The target is the mRNA interferase ChpB from Pediococcus.

Target sequence: MKKLTNGNKLYEQGDLVWINFSPTEGHEQRGRRPALVFSIADTQKIDGVMLVLPITSTKNYRSLSIKINTPDVYGKVLVDQVKTIDPSSEERDVEYIGTCPNDVFDAVDDLFDQLIHK

Starting binder sequence: MSFAERLQAEADRLERAFVRSVEERERTGGRGGSASPEELRNVLREIERLRRASARLAQRAREAAQ

The two are predicted to dock like this:
Amino acid sequence: MKKLTNGNKLYEQGDLVWINFSPTEGHEQRGRRPALVFSIADTQKIDGVMLVLPITSTKNYRSLSIKINTPDVYGKVLVDQVKTIDPSSEERDVEYIGTCPNDVFDAVDDLFDQLIHK
Amino acid sequence: MSFAERLQAEADRLERAFVRSVEERERTGGRGGSASPEELRNVLREIERLRRASARLAQRAREAAQ
């Protein structure tokens, strides 16, 4: 996460953040929970939003998930539940936690890359 | 909206922003805090990544429906 000269924050790929996901519908993730910033900062700079992957503590099996266990964040990164988030939104109330461990991020990134190979 | 459709929608949005950023950079000569050429190359790479992932997921959904 970097602070811009205009006072806004630029989140970086691999940042862990708190986000308010409410309101949502159906079985999608709800409430304030951790998420992984998946998009690179360069895309955020030009379109004003970031792609995040919600992290849930549920025990249900999910085929497109990667386990994360750090002092600050525990659960599964849901690679198929990508959300577009405006990081300046007061309702989303985005708050920086820290940086995702490299091995966890690499596993998430590898899983996403498998989607582009036959 | 499916996962594939979300990725495609983001790629479309990002491509429109990319085109606007290229045009702004040409107009201003790179002044005013516009995206750098390196940043624009990174964005283009991300657009391609999102479109490939979306296409692969759509293909898998078609195969599963057969």

All the structures and effects described here come from a computer model, so they are plausible predictions that no experiment has checked.

We begin with R13K, on the binder's first helix, and this design is predicted to bind more weakly than the starting one. The arginine lies against V49 of the target, while the lysine leaves that valine for the target's T84. The charge is unchanged, so the difference may lie in arginine's longer reach and broad, flat tip. We keep the starting design.

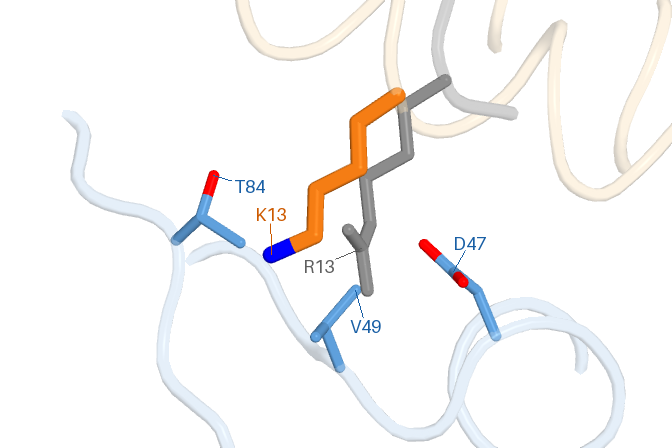
R13K with target residues D47, V49 and T84; in the close-ups, the old side chain is gray, the new one orange and the target's residues blue. Each close-up shows one of several predicted models, with close polar atoms joined by dashes; the text goes by what most predictions agree on, which may be fewer bonds.

One turn along the same helix, A17S is predicted to be neutral. Alanine and serine both sit against the target's I46 and D47, and the added hydroxyl finds no hydrogen bond here. Either small side chain seems to fit, and the starting design remains the best so far.

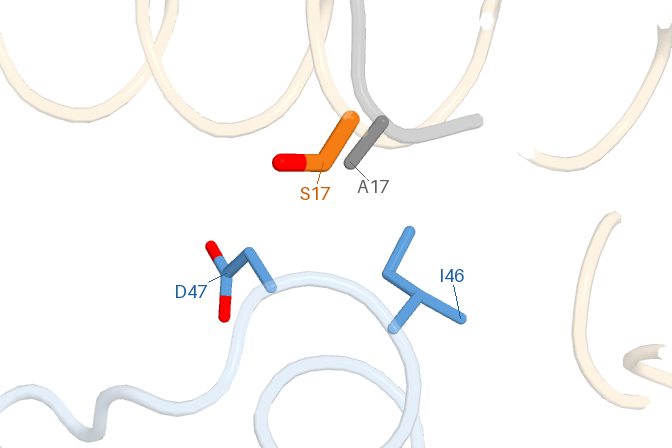
A17S with target residues I46 and D47.

The next design combines F3Y on the first helix with R56K on the second, and it is far less likely to bind, by the model. The binder's F3 rests among the target's V79, D80, V82 and L115. Its R56 lies along the target's L115 and K118 and hydrogen-bonds to the backbone of H117. A hydroxyl in a largely greasy patch could be costly, as could a shorter basic side chain, but the model cannot place this variant reliably, so we cannot tell. Both are dropped.

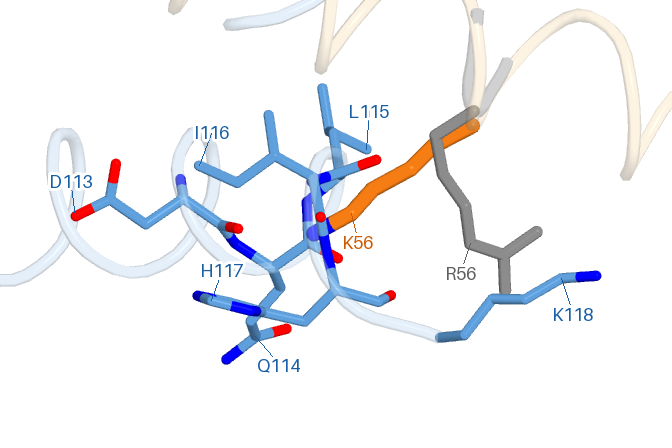
R56K, overlaid on the earlier design's pose, with target residues D113 through K118.

Pairing R49Y with R52V on the second helix gives a poorer predicted binder. The binder's R49 forms salt bridges with the target's D109 and D113, hydrogen-bonds to the D109 backbone and leans on F112. Tyrosine touches F112 and I116 and hydrogen-bonds to D113, but it has no charge to offer these acids. Meanwhile, valine at binder position 52 loses the arginine's contact with the target's I116. Either loss could matter, and we keep neither substitution.

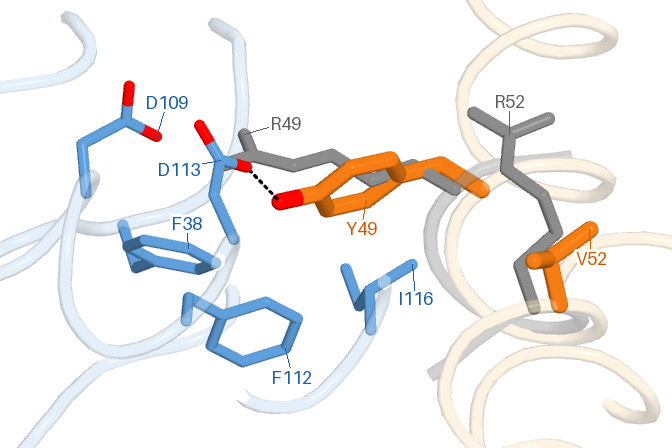
R49Y and R52V with target residues F38, D109, F112, D113 and I116.

Now take R56M together with Q59R, a combination expected to hurt badly. Methionine cannot supply the hydrogen bond that the binder's R56 gives to the target's backbone, while the binder's Q59 has no lasting contact to lose. With no dependable pose for the variant, the cause stays open, and we stay with the starting design.

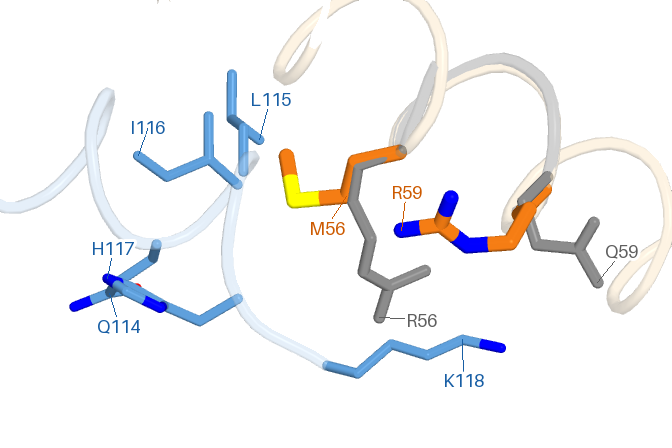
R56M and Q59R, overlaid on the earlier design's pose, with target residues Q114 through K118.

Back on the first helix, E10I is predicted to bind more tightly. The glutamate lies against the target's L51, a nonpolar neighbor for a charged group. Isoleucine keeps that contact and adds the target's V82, so the likely gain is a hydrophobic side chain on a hydrophobic surface. Elsewhere, the binder's R13 now touches the target's D47, and its A35 touches the target's I46. This becomes the best design so far, and we carry E10I forward.

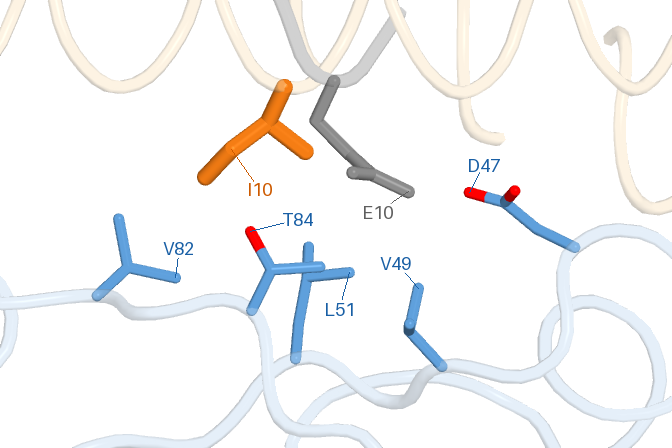
E10I with target residues D47, V49, L51, V82 and T84.

On that background, E39D with R49N is predicted to be strongly deleterious. The binder's E39 forms a salt bridge with the target's K45, although it also sits near the like-charged D42. Aspartate keeps the charge with less reach, and asparagine at binder position 49 cannot form the salt bridges to the target's D109 and D113. The model settles on no convincing complex, so these are only possible causes. The pair is discarded.

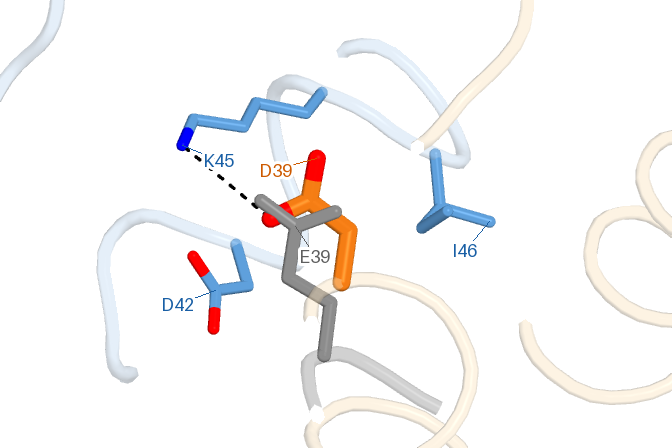
E39D with target residues D42, K45 and I46.

With E39A and E46K, the model finds the design much less likely to bind. Alanine removes the charge that pairs with the target's K45. Lysine reverses the charge at binder position 46, where the glutamate only grazes the target's S39 and T43. There is no trustworthy pose to separate these effects, and the E10I design stands.

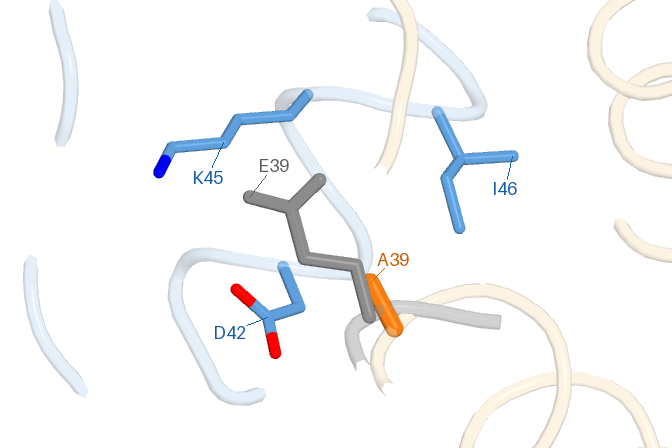
E39A with target residues D42, K45 and I46.

R56W, on its own, leaves predicted binding about the same. In the best design so far, this arginine lies along the target's L115, I116 and K118 and hydrogen-bonds to the K118 backbone. Tryptophan gives up the hydrogen bond and I116 but still covers L115 and K118, and its large ring may make up the difference. So a positive charge does not appear essential here. With nothing gained, we keep the arginine.

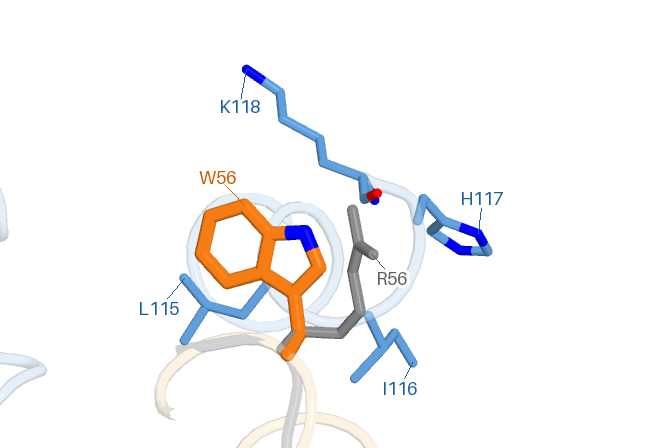
R56W with target residues L115, I116, H117 and K118.

Next come R6T and A17S together, and the result is a better predicted binder. The binder's R6 hydrogen-bonds to the target's Q81 but sits close to the positive K83. Threonine just brushes the target's V82, and presumably relieves that repulsion. The binder's S17 keeps its contacts with the target's I46 and D47 and this time hydrogen-bonds to D47, while the binder's R13 gains a hydrogen bond to the D47 backbone. A17S alone was neutral, but that was before E10I, so we cannot safely divide the credit. Both substitutions join E10I in the best design so far.

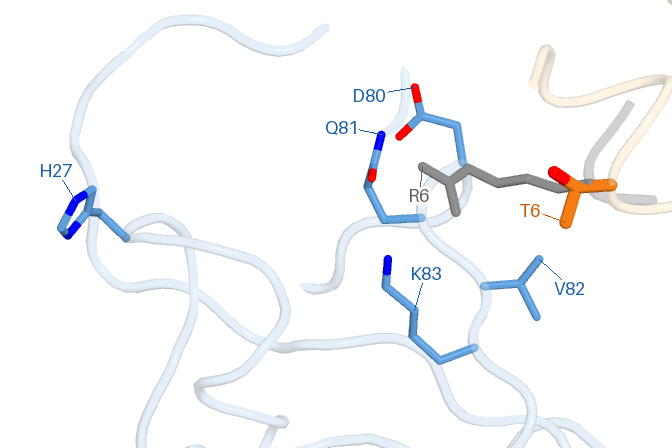
R6T with target residues H27, D80, Q81, V82 and K83.

The combination of V19R and E46L is predicted to be neutral. Binder position 19 makes no stable contact with the target as either valine or arginine. At binder position 46, glutamate rests on the target's I40 and T43, whereas leucine only skims S39, T43 and L51. A greasy side chain probably gains little when it buries so little surface, and neither substitution is kept.

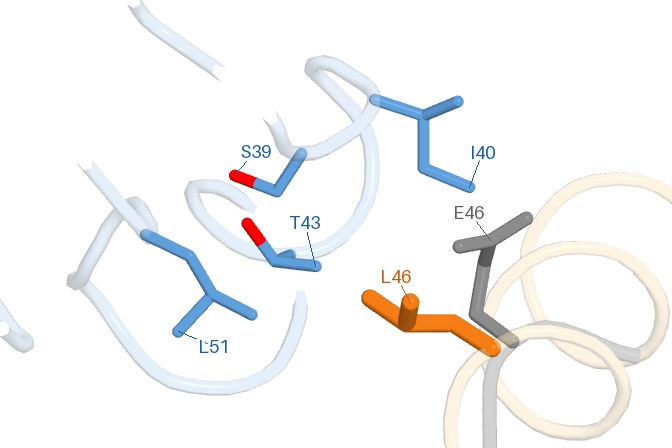
E46L with target residues S39, I40, T43 and L51.

Near the end of the second helix, R60I is expected neither to help nor to hurt. The arginine hydrogen-bonds to the backbone of the target's Q114 and touches L115, while isoleucine makes no lasting contact. That suggests these contacts at the rim of the interface contribute little. R60 stays in the binder.

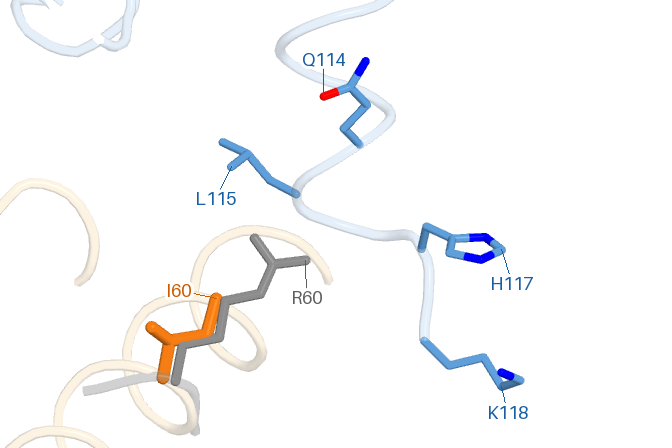
R60I with target residues Q114, L115, H117 and K118.

R49D, as a single substitution, is predicted to bind far more weakly. The arginine's salt bridges to the target's D109 and D113 disappear, along with its backbone hydrogen bond and its contact with F112. Aspartate touches only the target's I116, and it brings a negative charge toward an acidic patch. Because nothing else is substituted, we can tie the loss to this position, which seems to need both length and positive charge. We keep the arginine.

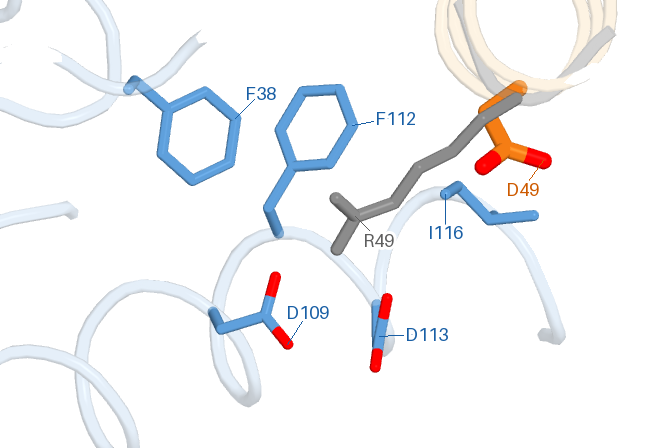
R49D with target residues F38, D109, F112, D113 and I116.

Putting in S21W and V43F gives a much poorer predicted binder. At binder position 21, tryptophan only grazes the target's I46, just as serine does. The binder's V43 nestles against the target's D42, T43 and I46, and phenylalanine loses D42. The binder's L14 and S17 also come away from the target's I46. Extra bulk may be disturbing a close fit, though we cannot say which ring is responsible. Both are set aside.

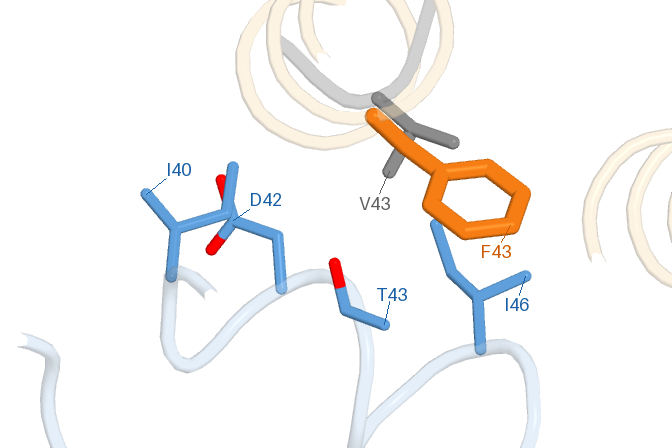
V43F with target residues I40, D42, T43 and I46.

The design with R49E and R56A is expected to bind much more weakly. Glutamate at binder position 49 loses the salt bridges and makes only a glancing contact with the target's I116. Alanine at binder position 56 retains I116 but gives up the target's L115 and K118, as well as the backbone hydrogen bonds. The result agrees with the effect of R49D, although the alanine may add to the damage. Both arginines stay.

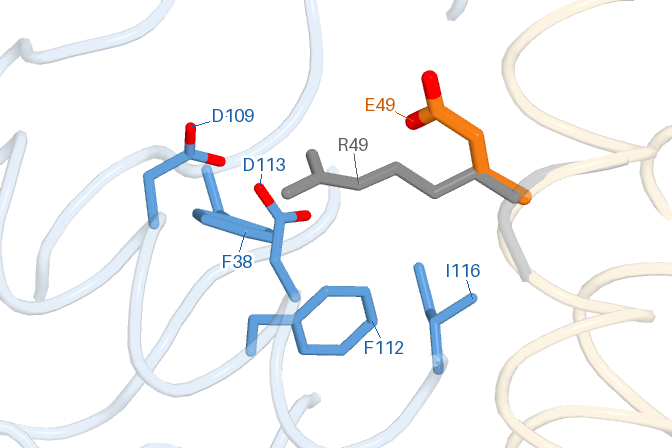
R49E with target residues F38, D109, F112, D113 and I116.

Together, F3L and V43M are predicted to be highly deleterious. In the best design so far, the binder's F3 spans the target's L64, D80 and L115, while leucine reaches only D80. Methionine at binder position 43 keeps the target's T43 and I46 but, like phenylalanine, loses D42. Both substitutions remain hydrophobic, which suggests that shape matters at one or both sites. Neither is carried forward.

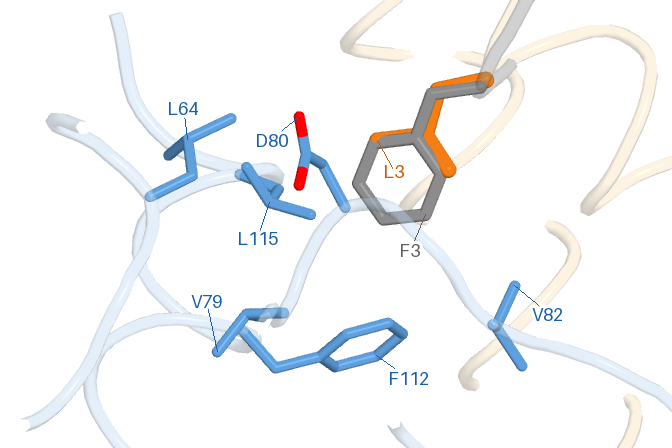
F3L with target residues L64, V79, D80, V82, F112 and L115.

Combining I10W with R52V makes binding far less likely, according to the model. Tryptophan trades the isoleucine's contact with the target's V82 for V49, M50 and T84, while keeping L51. Valine at binder position 52 still touches the target's I116 this time. The contacts do not clearly explain the loss. The ring may be too bulky, but R52V also appeared in an earlier design predicted to be weaker, so we cannot single out the tryptophan. We keep neither.

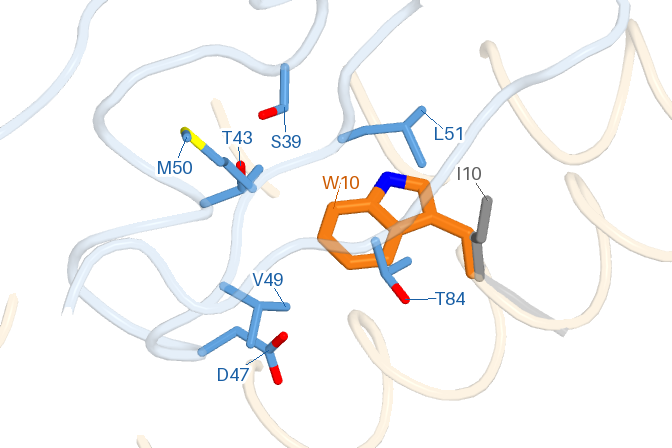
I10W with target residues S39, T43, D47, V49, M50, L51 and T84.

The best design overall therefore carries R6T, E10I and A17S. It is a far better predicted binder than the starting design, and the model is confident about its interface.

Final binder sequence: MSFAETLQAIADRLERSFVRSVEERERTGGRGGSASPEELRNVLREIERLRRASARLAQRAREAAQ

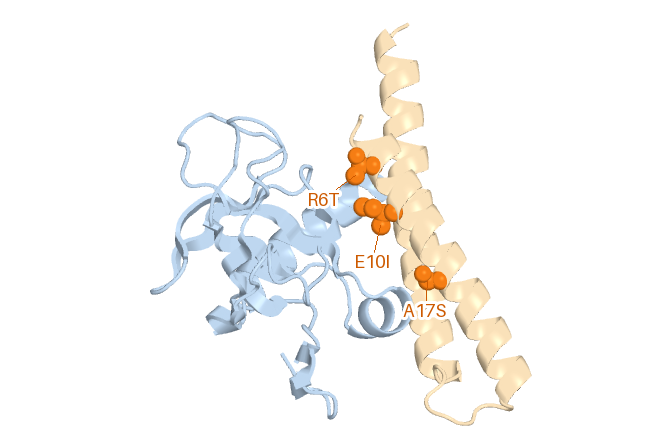
The whole final complex, with the target in pale blue, the binder in pale orange and the side chains that differ from the start as orange spheres.

So what does this target want? The predictions favor a binder whose hydrophobic side chains fit the target's surface closely: isoleucine at position 10 against the target's L51 and V82, phenylalanine at 3 against L64 and L115, and a compact valine at 43 against D42, T43 and I46. The binder's L7, L14, A53 and L57 complete this surface, though they were never varied.

Among the polar positions, the predictions most clearly favor arginine at binder position 49, facing the target's D109 and D113. They prefer arginine to lysine at 13, beside the target's D47 and V49, and accept a small residue at 17. With less certainty, they favor threonine over arginine at 6, near the target's K83, glutamate at 39, opposite its K45, and arginine at 52. Binder position 56 takes arginine or tryptophan, while 19, 46 and 60 tolerate some change.

Above all, the predictions argue against an acid at binder position 49. They also caution against larger side chains at 43, tryptophan at 10 and replacing F3, although each of those warnings comes from designs with paired substitutions.